# A nanobody against the putative small heat shock protein C4 of Entamoeba

On the putative small heat shock protein C4 of Entamoeba, the binder covers an acidic loop and neighbouring strands that present tryptophan, arginine and glutamate. All structures and binding effects described here are computed, not measured.

Target sequence: MHSQALLRPTPFNPFIQQQRNQKIFVDGKGTGHWAPEIWEPPCELLEADHIYLLKLEVPGIDKKTLSVKYANNWVVITGTRQIEGKIEFTEFLYGTFRREIPLPTDVDGEKIKAKYQDGILAVVIPKKSPMGWVKVDIN

Starting nanobody: EVQLVESGGGLVQAGGSLGLSCSASGLTFSRYSFGWYRQAPGKQREFVARIFKTGYTHYADTVKGRFTISRDNAKNTVYLQMNSLKPEDTAVYYCSSILGGRPNYWGQGTLVTVSS

In silico complex, binder last:
């Protein structure tokens, strides 16, 4: 038994599908569409034994505009990327961004920490202790 | 199959009010933000309002204070309440779903005409 999709006569082209769902501005006069007024950076959430690690790809952000907030099992990240010259062509998004990430219920939200380095915003999200132990740092 | 269906468009006098609805099916509604856009004859489609997954809202300057976007996750529906309407608000209004910062589905639109 084989899928109907495997018998389709047209080749699968992800750039054509991208054009139907969200047109890319290619020359200022093409099929262009509005860029999002508030854009969303790519992200990933990684799980380790005692933490979750959330990473956002946010190169070129004005670090003074970065904000990471936690409430109600959400992390909300905002910031701004400014245009710095006359653009001939770009695939970048500019202006304010907002990313809203729901977190698992086992997080210790009061101990969340973030670092911005090399265009990556890394948000370290500790888990709650499963056995009641608290690790005490010795300075 | 994902479908977005707008309704509630029509003719209204300047200063009046009109509520639009956008019913979404074929997607996990709570995982998306949603936006309203509009296109007047001879003009490019423009942003009107966006509602994020947490309920945070953002508006175009031209509609702030007059329009309210909302969502009902239980009904898989996005709303646009338009008050103090002006002839300049005449356009086809489109609902869009947004995932990962990109609009990925569009409705067919509903016409709003504001007479002076």
């Amino acid at each position: 038994m084989h899928s109907q999709a495997l018998l389709r006569p047209t080749p699968f082209n992800p750039f054509i599908q991208q054009q139907r769902n969200q047109k890319i501005f290619v020359d200022g006069k093409g099929t262009g569409h509005w860029a999002p007024e508030i854009w969303e950076p790519p992200c990933e959430l990684l799980e380790a034994d005692h933490i979750y690690l959330l990473k956002l790809e946010v190169p070129g952000i004005d670090k003074k505009t970065l904000s990471v907030k936690y409430a109600n099992n959400w992390v909300v990240i905002t910031g701004t990327r400014q245009i710095e010259g006359k653009i001939e062509f770009t695939e970048f998004l500019y202006g304010t961004f907002r990313r809203e990430i729901p977190l698992p219920t086992d997080v210790d939200g009061e101990k969340i920490k973030a670092k911005y380095q090399d265009g990556i915003l890394a948000v370290v999200i500790p888990k709650k202790s499963p056995m009641g132990w608290v690790k005490v740092d010795i300075n | 199959e994902v479908q977005l269906v707008e309704s509630g468009g029509g003719l209204v006098q300047a200063g009046g009010s009109l509520g639009l609805s956008c019913s979404a099916s074929g997607l996990t509604f709570s995982r998306y933000s949603f936006g309203w856009y509009r296109q007047a004859p001879g003009k490019q489609r423009e942003f009107v309002a966006r509602i994020f997954k947490t309920g945070y809202t953002h508006y175009a300057d031209t509609v702030k204070g007059r329009f309210t976007i909302s969502r009902d996750n239980a009904k898989n529906t996005v709303y646009l309440q338009m008050n103090s309407l002006k002839p300049e608000d005449t356009a086809v209004y489109y609902c869009s779903s947004i995932l990962g910062g990109r609009p990925n589905y569009w409705g067919q639109g509903t016409l709003v005409t504001v007479s002076s």

Numbering is sequential along each chain, without an antibody scheme. Initially, CDR2 supplies most of the interface, meeting target loop residues E37, I38 and E40 and strand residues W74, R98 and E100. Each candidate is built from and compared with the working design, the best so far.

## F52A/G101N/R102E

Binder F52 rests against target I38, R98 and E100, the G101 backbone hydrogen-bonds to target E40, and R102 grazes target Q22. Introduced together, F52A/G101N/R102E are predicted to impair binding severely. No reliable complex emerges. Losing the aromatic ring may contribute, but the mutations cannot be separated.

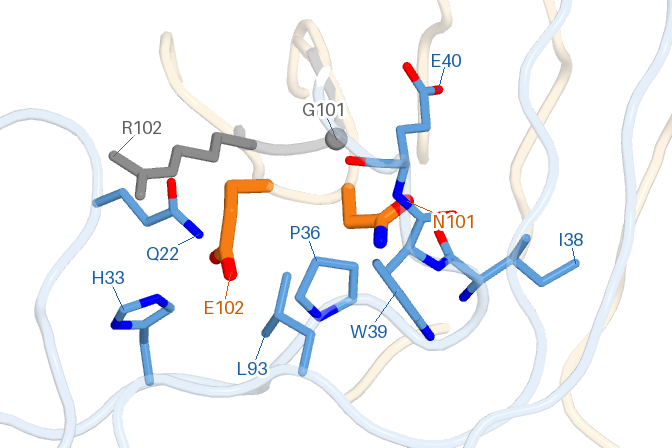
G101N/R102E overlaid on the earlier pose near target Q22 and E40, with old side chains gray, new ones orange and target residues blue. Here and below, any dashes link polar atoms that lie close in one sampled model; the text follows the consensus of the predictions, so the two can differ.

## R50S/F52P/R102G

This candidate again replaces binder F52 and R102, along with R50, which forms a salt bridge with target E40 and a hydrogen bond to the target I38 backbone. In the model, R50S/F52P/R102G renders the binder far less sticky. Its placement is uncertain, plausibly because charge pairing and packing disappear together.

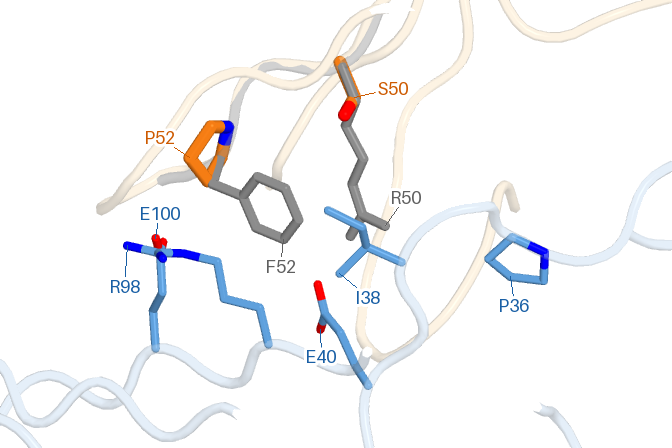
R50S/F52P overlaid on the earlier pose, with target I38, E40, R98 and E100.

## R50K

R50K keeps the positive charge facing target I38 and E40. With this mutation, the complex is expected to form less readily. Lysine retains both interactions, and in the shifted pose binder Y37 reaches target E37 and binder F52 meets target E40. These contacts do not explain the decline.

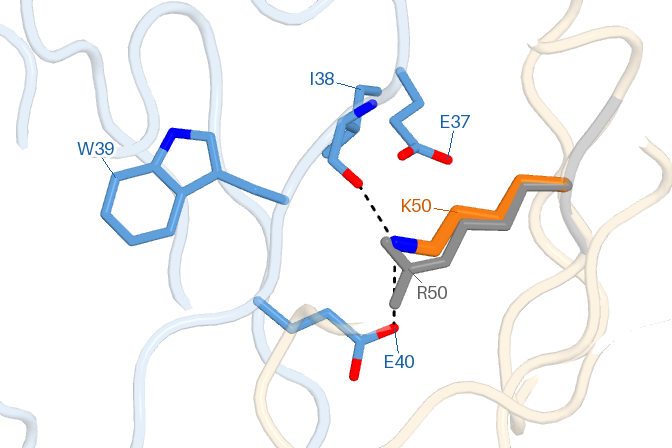
R50K beside target E37, I38 and E40, with the old binder overlaid on the new pose.

## G101L

Binder G101, in CDR3, contacts target E40 through its backbone. The G101L variant is a much weaker predicted binder than the working design. Leucine reaches target P42, but the pose moves and the hydrogen bond disappears, suggesting that the added packing cannot replace that bond.

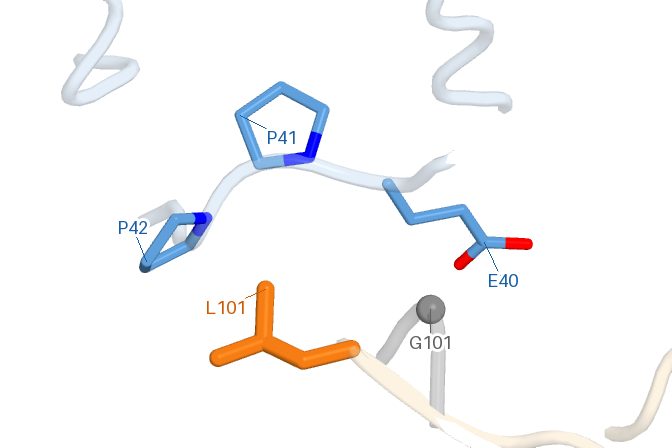
G101L beside target E40, P41 and P42, with the old binder overlaid on the new pose.

## T54M

Binder T54 lies against target W74 and E100, hydrogen-bonding to the latter through both backbone and side chain. When introduced, T54M impairs predicted binding. Methionine preserves the packing and backbone bond in a shifted pose, so the missing hydroxyl bond is the likely cost.

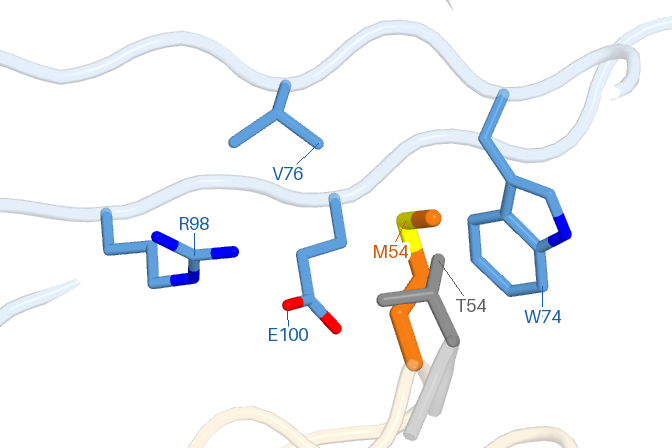
T54M with target W74, R98 and E100.

## R50F

R50F puts an aromatic ring in place of the arginine that bonds to target I38 and E40. It leaves the modelled binder far less sticky. No dependable pose is found, probably because phenylalanine offers the acidic loop neither a charge nor a hydrogen-bond donor.

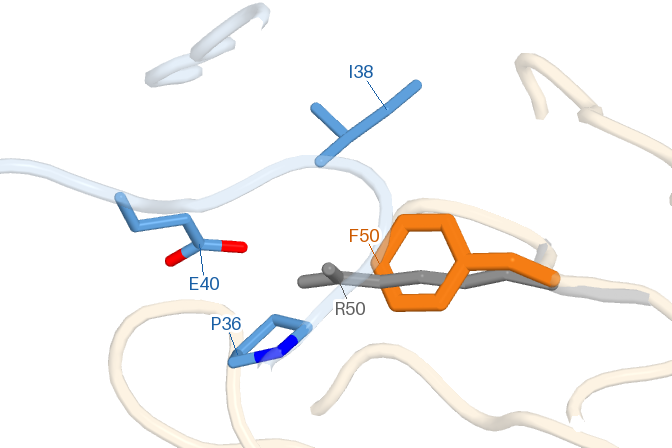
R50F overlaid on the earlier pose, with target P36, I38 and E40.

## Y56S

Binder Y56, in CDR2, leans on target R98. If the binder undergoes Y56S, the complex is predicted to form far less readily. The candidate cannot be placed with confidence; serine is presumably too small to cover the arginine as a ring does.

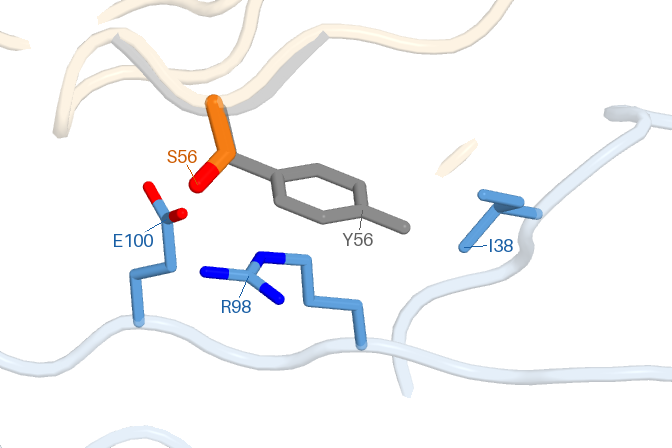
Y56S overlaid on the earlier pose, with target I38, R98 and E100.

## R50K/K53M/H58N

The working design is still the starting sequence. Its R50 holds target I38 and E40, its K53 touches target W74 and hydrogen-bonds to target E100, and its H58 rests on target E37 and I38. The R50K/K53M/H58N variant is a stronger predicted binder and becomes the working design.

In a different pose, binder K50 forms salt bridges with both target E37 and E40 while keeping its bond to I38. Binder M53 lies against target W74 and E100, and binder N58 hydrogen-bonds to the target backbone at P36 and I38. Since R50K alone is unfavorable, the gain appears to need one or both companion mutations.

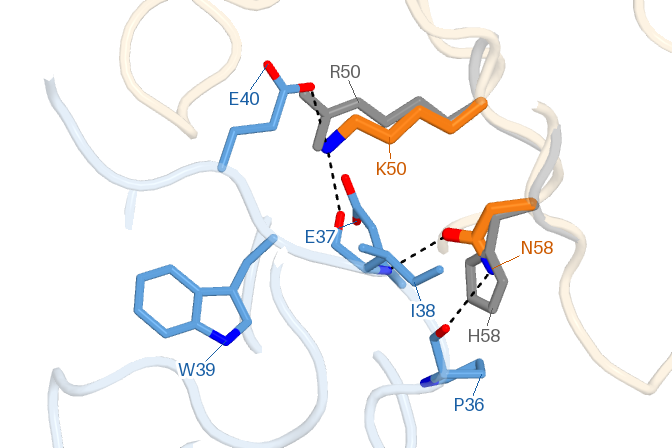
R50K/H58N beside target P36, E37, I38 and E40, with the old binder overlaid on the new pose.

## S33N

Binder S33, in CDR1, hydrogen-bonds to target E40. Introducing S33N improves predicted binding, and the mutation is carried forward. Asparagine keeps the bond, while a shift brings binder R31 against target P102 and restores the bond between the binder's G101 backbone and target E40. The benefit may come from this repositioning.

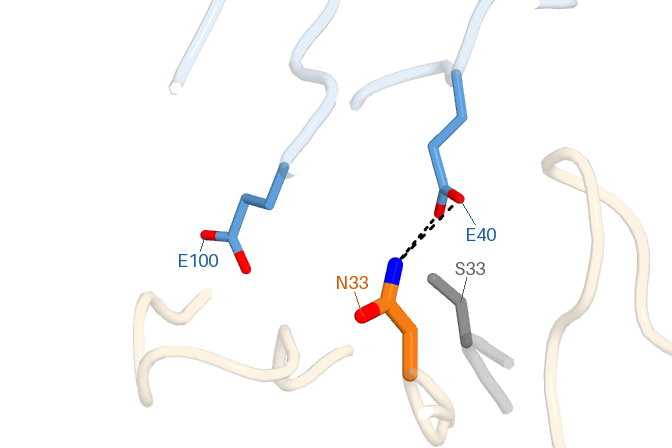
S33N with target E40 and E100.

## Y56D

Binder Y56 now touches target I38 as well as R98. In the model, Y56D makes the binder less sticky. Aspartate forms a salt bridge with R98 but loses I38, and binder R31 leaves target P102. Complementary charge apparently does not make up for the ring's broad surface.

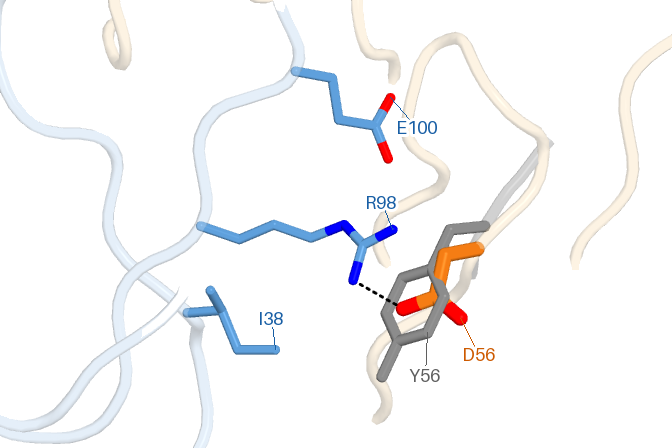
Y56D with target I38, R98 and E100.

## Y56R

Y56R replaces the same ring, lying against target I38 and R98, with a positive side chain. The complex is then expected to form far less readily. Arginine still touches target R98 in a shifted pose, so repulsion probably compounds the loss of the ring.

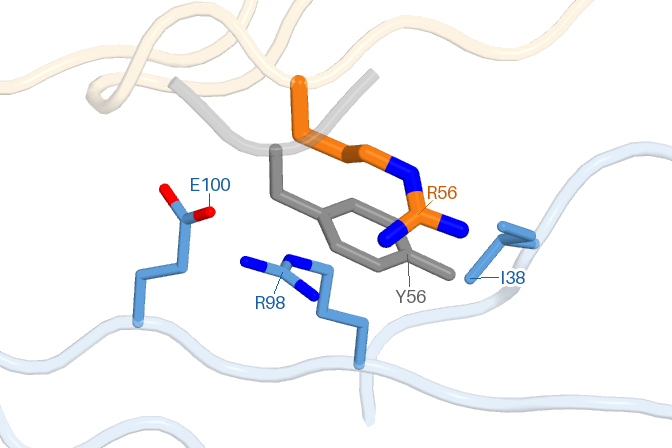
Y56R with target I38, R98 and E100.

## Y56F

Y56F removes only the hydroxyl from the tyrosine covering target I38 and R98. This variant is predicted to bind about as well as the working design, which keeps Y56. Both contacts survive a shift in pose, suggesting that the ring does the work.

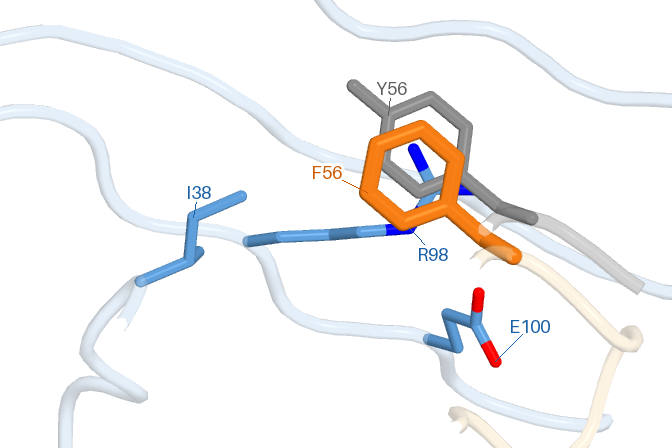
Y56F with target I38, R98 and E100.

## F52H

Binder F52 spans the target's loop and strands, touching I38, E40, R98 and E100. On its own, F52H greatly impairs predicted binding. No trustworthy pose results, suggesting that a smaller, more polar ring cannot fill this central position.

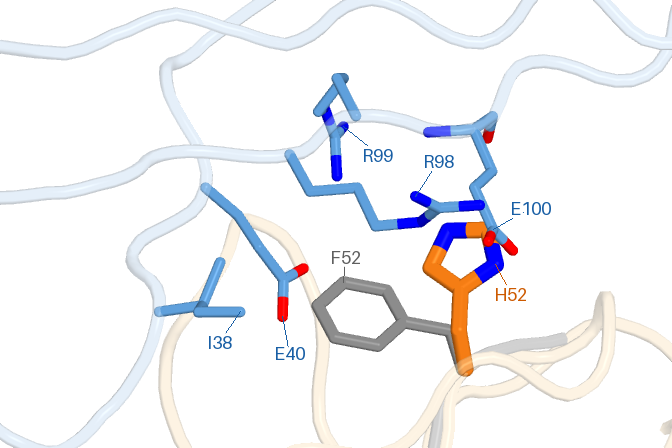
F52H overlaid on the earlier pose, with target I38, E40, R98 and E100.

## I98T

Binder I98, in CDR3, makes only marginal contact with target E40. I98T renders the modelled binder stickier and joins the working design. Threonine hydrogen-bonds to E40, likely suiting the carboxylate better than a hydrocarbon does. As the pose shifts, binder G100 takes over the backbone bond to E40 from G101, and binder N33 settles against the same glutamate. Binder Y56 and N58 lose their packing against target I38 and E37, respectively.

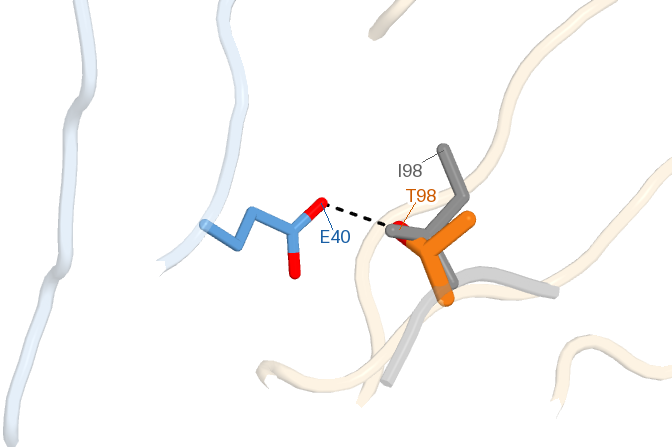
I98T beside target E40, with the old binder overlaid on the new pose.

## G101L in the I98T background

Binder G101 now only brushes target R20, E40 and P42. With G101L, the complex is predicted to form about as readily, and glycine is retained. Leucine again meets target P42 in a shifted pose, while binder N33 loses its packing against target E40. The mutation is probably tolerated here because position 101 no longer supplies the backbone bond.

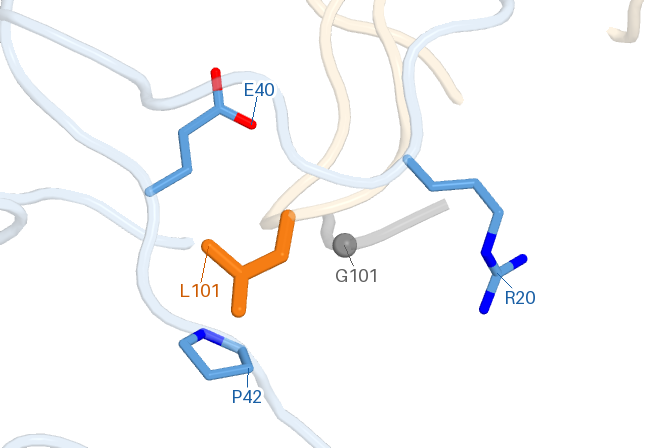
G101L with target R20, E40 and P42.

## Y56S/L99E/R102Y

Binder Y56 covers target R98, binder L99 skims target E40 and R99, and binder R102 grazes target R20. The Y56S/L99E/R102Y variant is a much weaker predicted binder than the working design. In the shifted pose, binder E99 makes a backbone hydrogen bond to target R99 and binder Y102 rests on target R20, but S56 scarcely reaches the target. Loss of the ring is a likely contributor, given the result for Y56S alone.

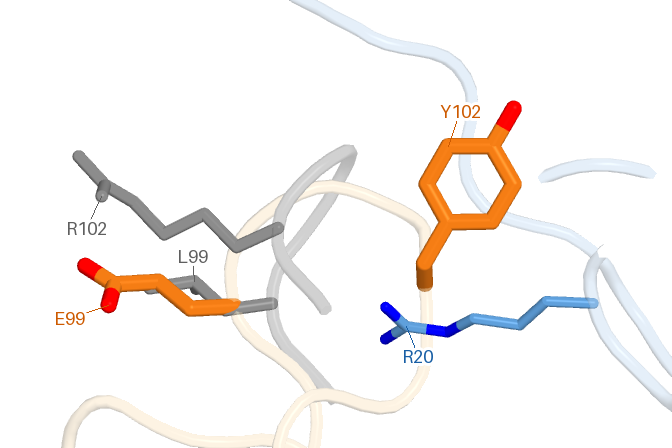
L99E/R102Y with target R20, with the old binder overlaid on the new pose.

## S33N/R50K/K53M/H58N/I98T

The best design carries S33N/R50K/K53M/H58N/I98T. It is predicted to bind far better than the starting nanobody, and its interface is modelled with confidence.

Final sequence: EVQLVESGGGLVQAGGSLGLSCSASGLTFSRYNFGWYRQAPGKQREFVAKIFMTGYTNYADTVKGRFTISRDNAKNTVYLQMNSLKPEDTAVYYCSSTLGGRPNYWGQGTLVTVSS

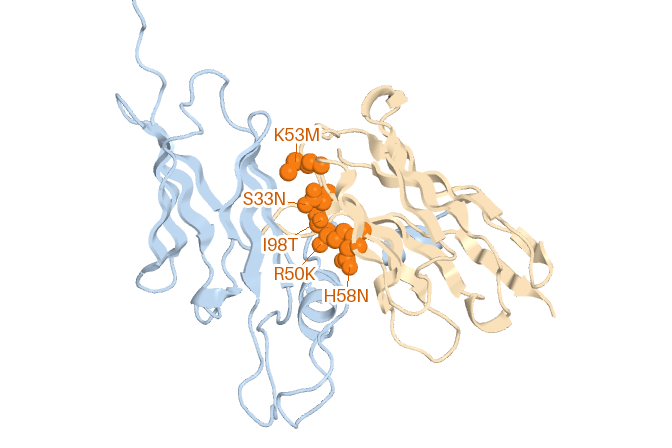
The final complex, with the target pale blue, the binder pale orange and side chains that differ from the start as orange spheres.

## What the target asks of a binder

At the acidic loop, the predictions favor positive charge and hydrogen-bond donors. Target E40 is surrounded by binder N33, K50, T98 and a CDR3 backbone, while binder N58 bonds to the loop's main chain. Lysine at binder position 50 is favored together with M53 and N58, but not alone. Framework residues Y37 and F47 support the contact at target E37, and framework R45 touches target Q19.

Toward the strands, the predictions favor phenylalanine at binder position 52, threonine at 54 to bond with target E100, and tyrosine or phenylalanine at 56 to cover target R98. They argue against histidine at 52, methionine at 54, an uncharged residue at 50, and small or charged residues at 56. Leucine at 101 is best avoided while that position provides the backbone bond to target E40.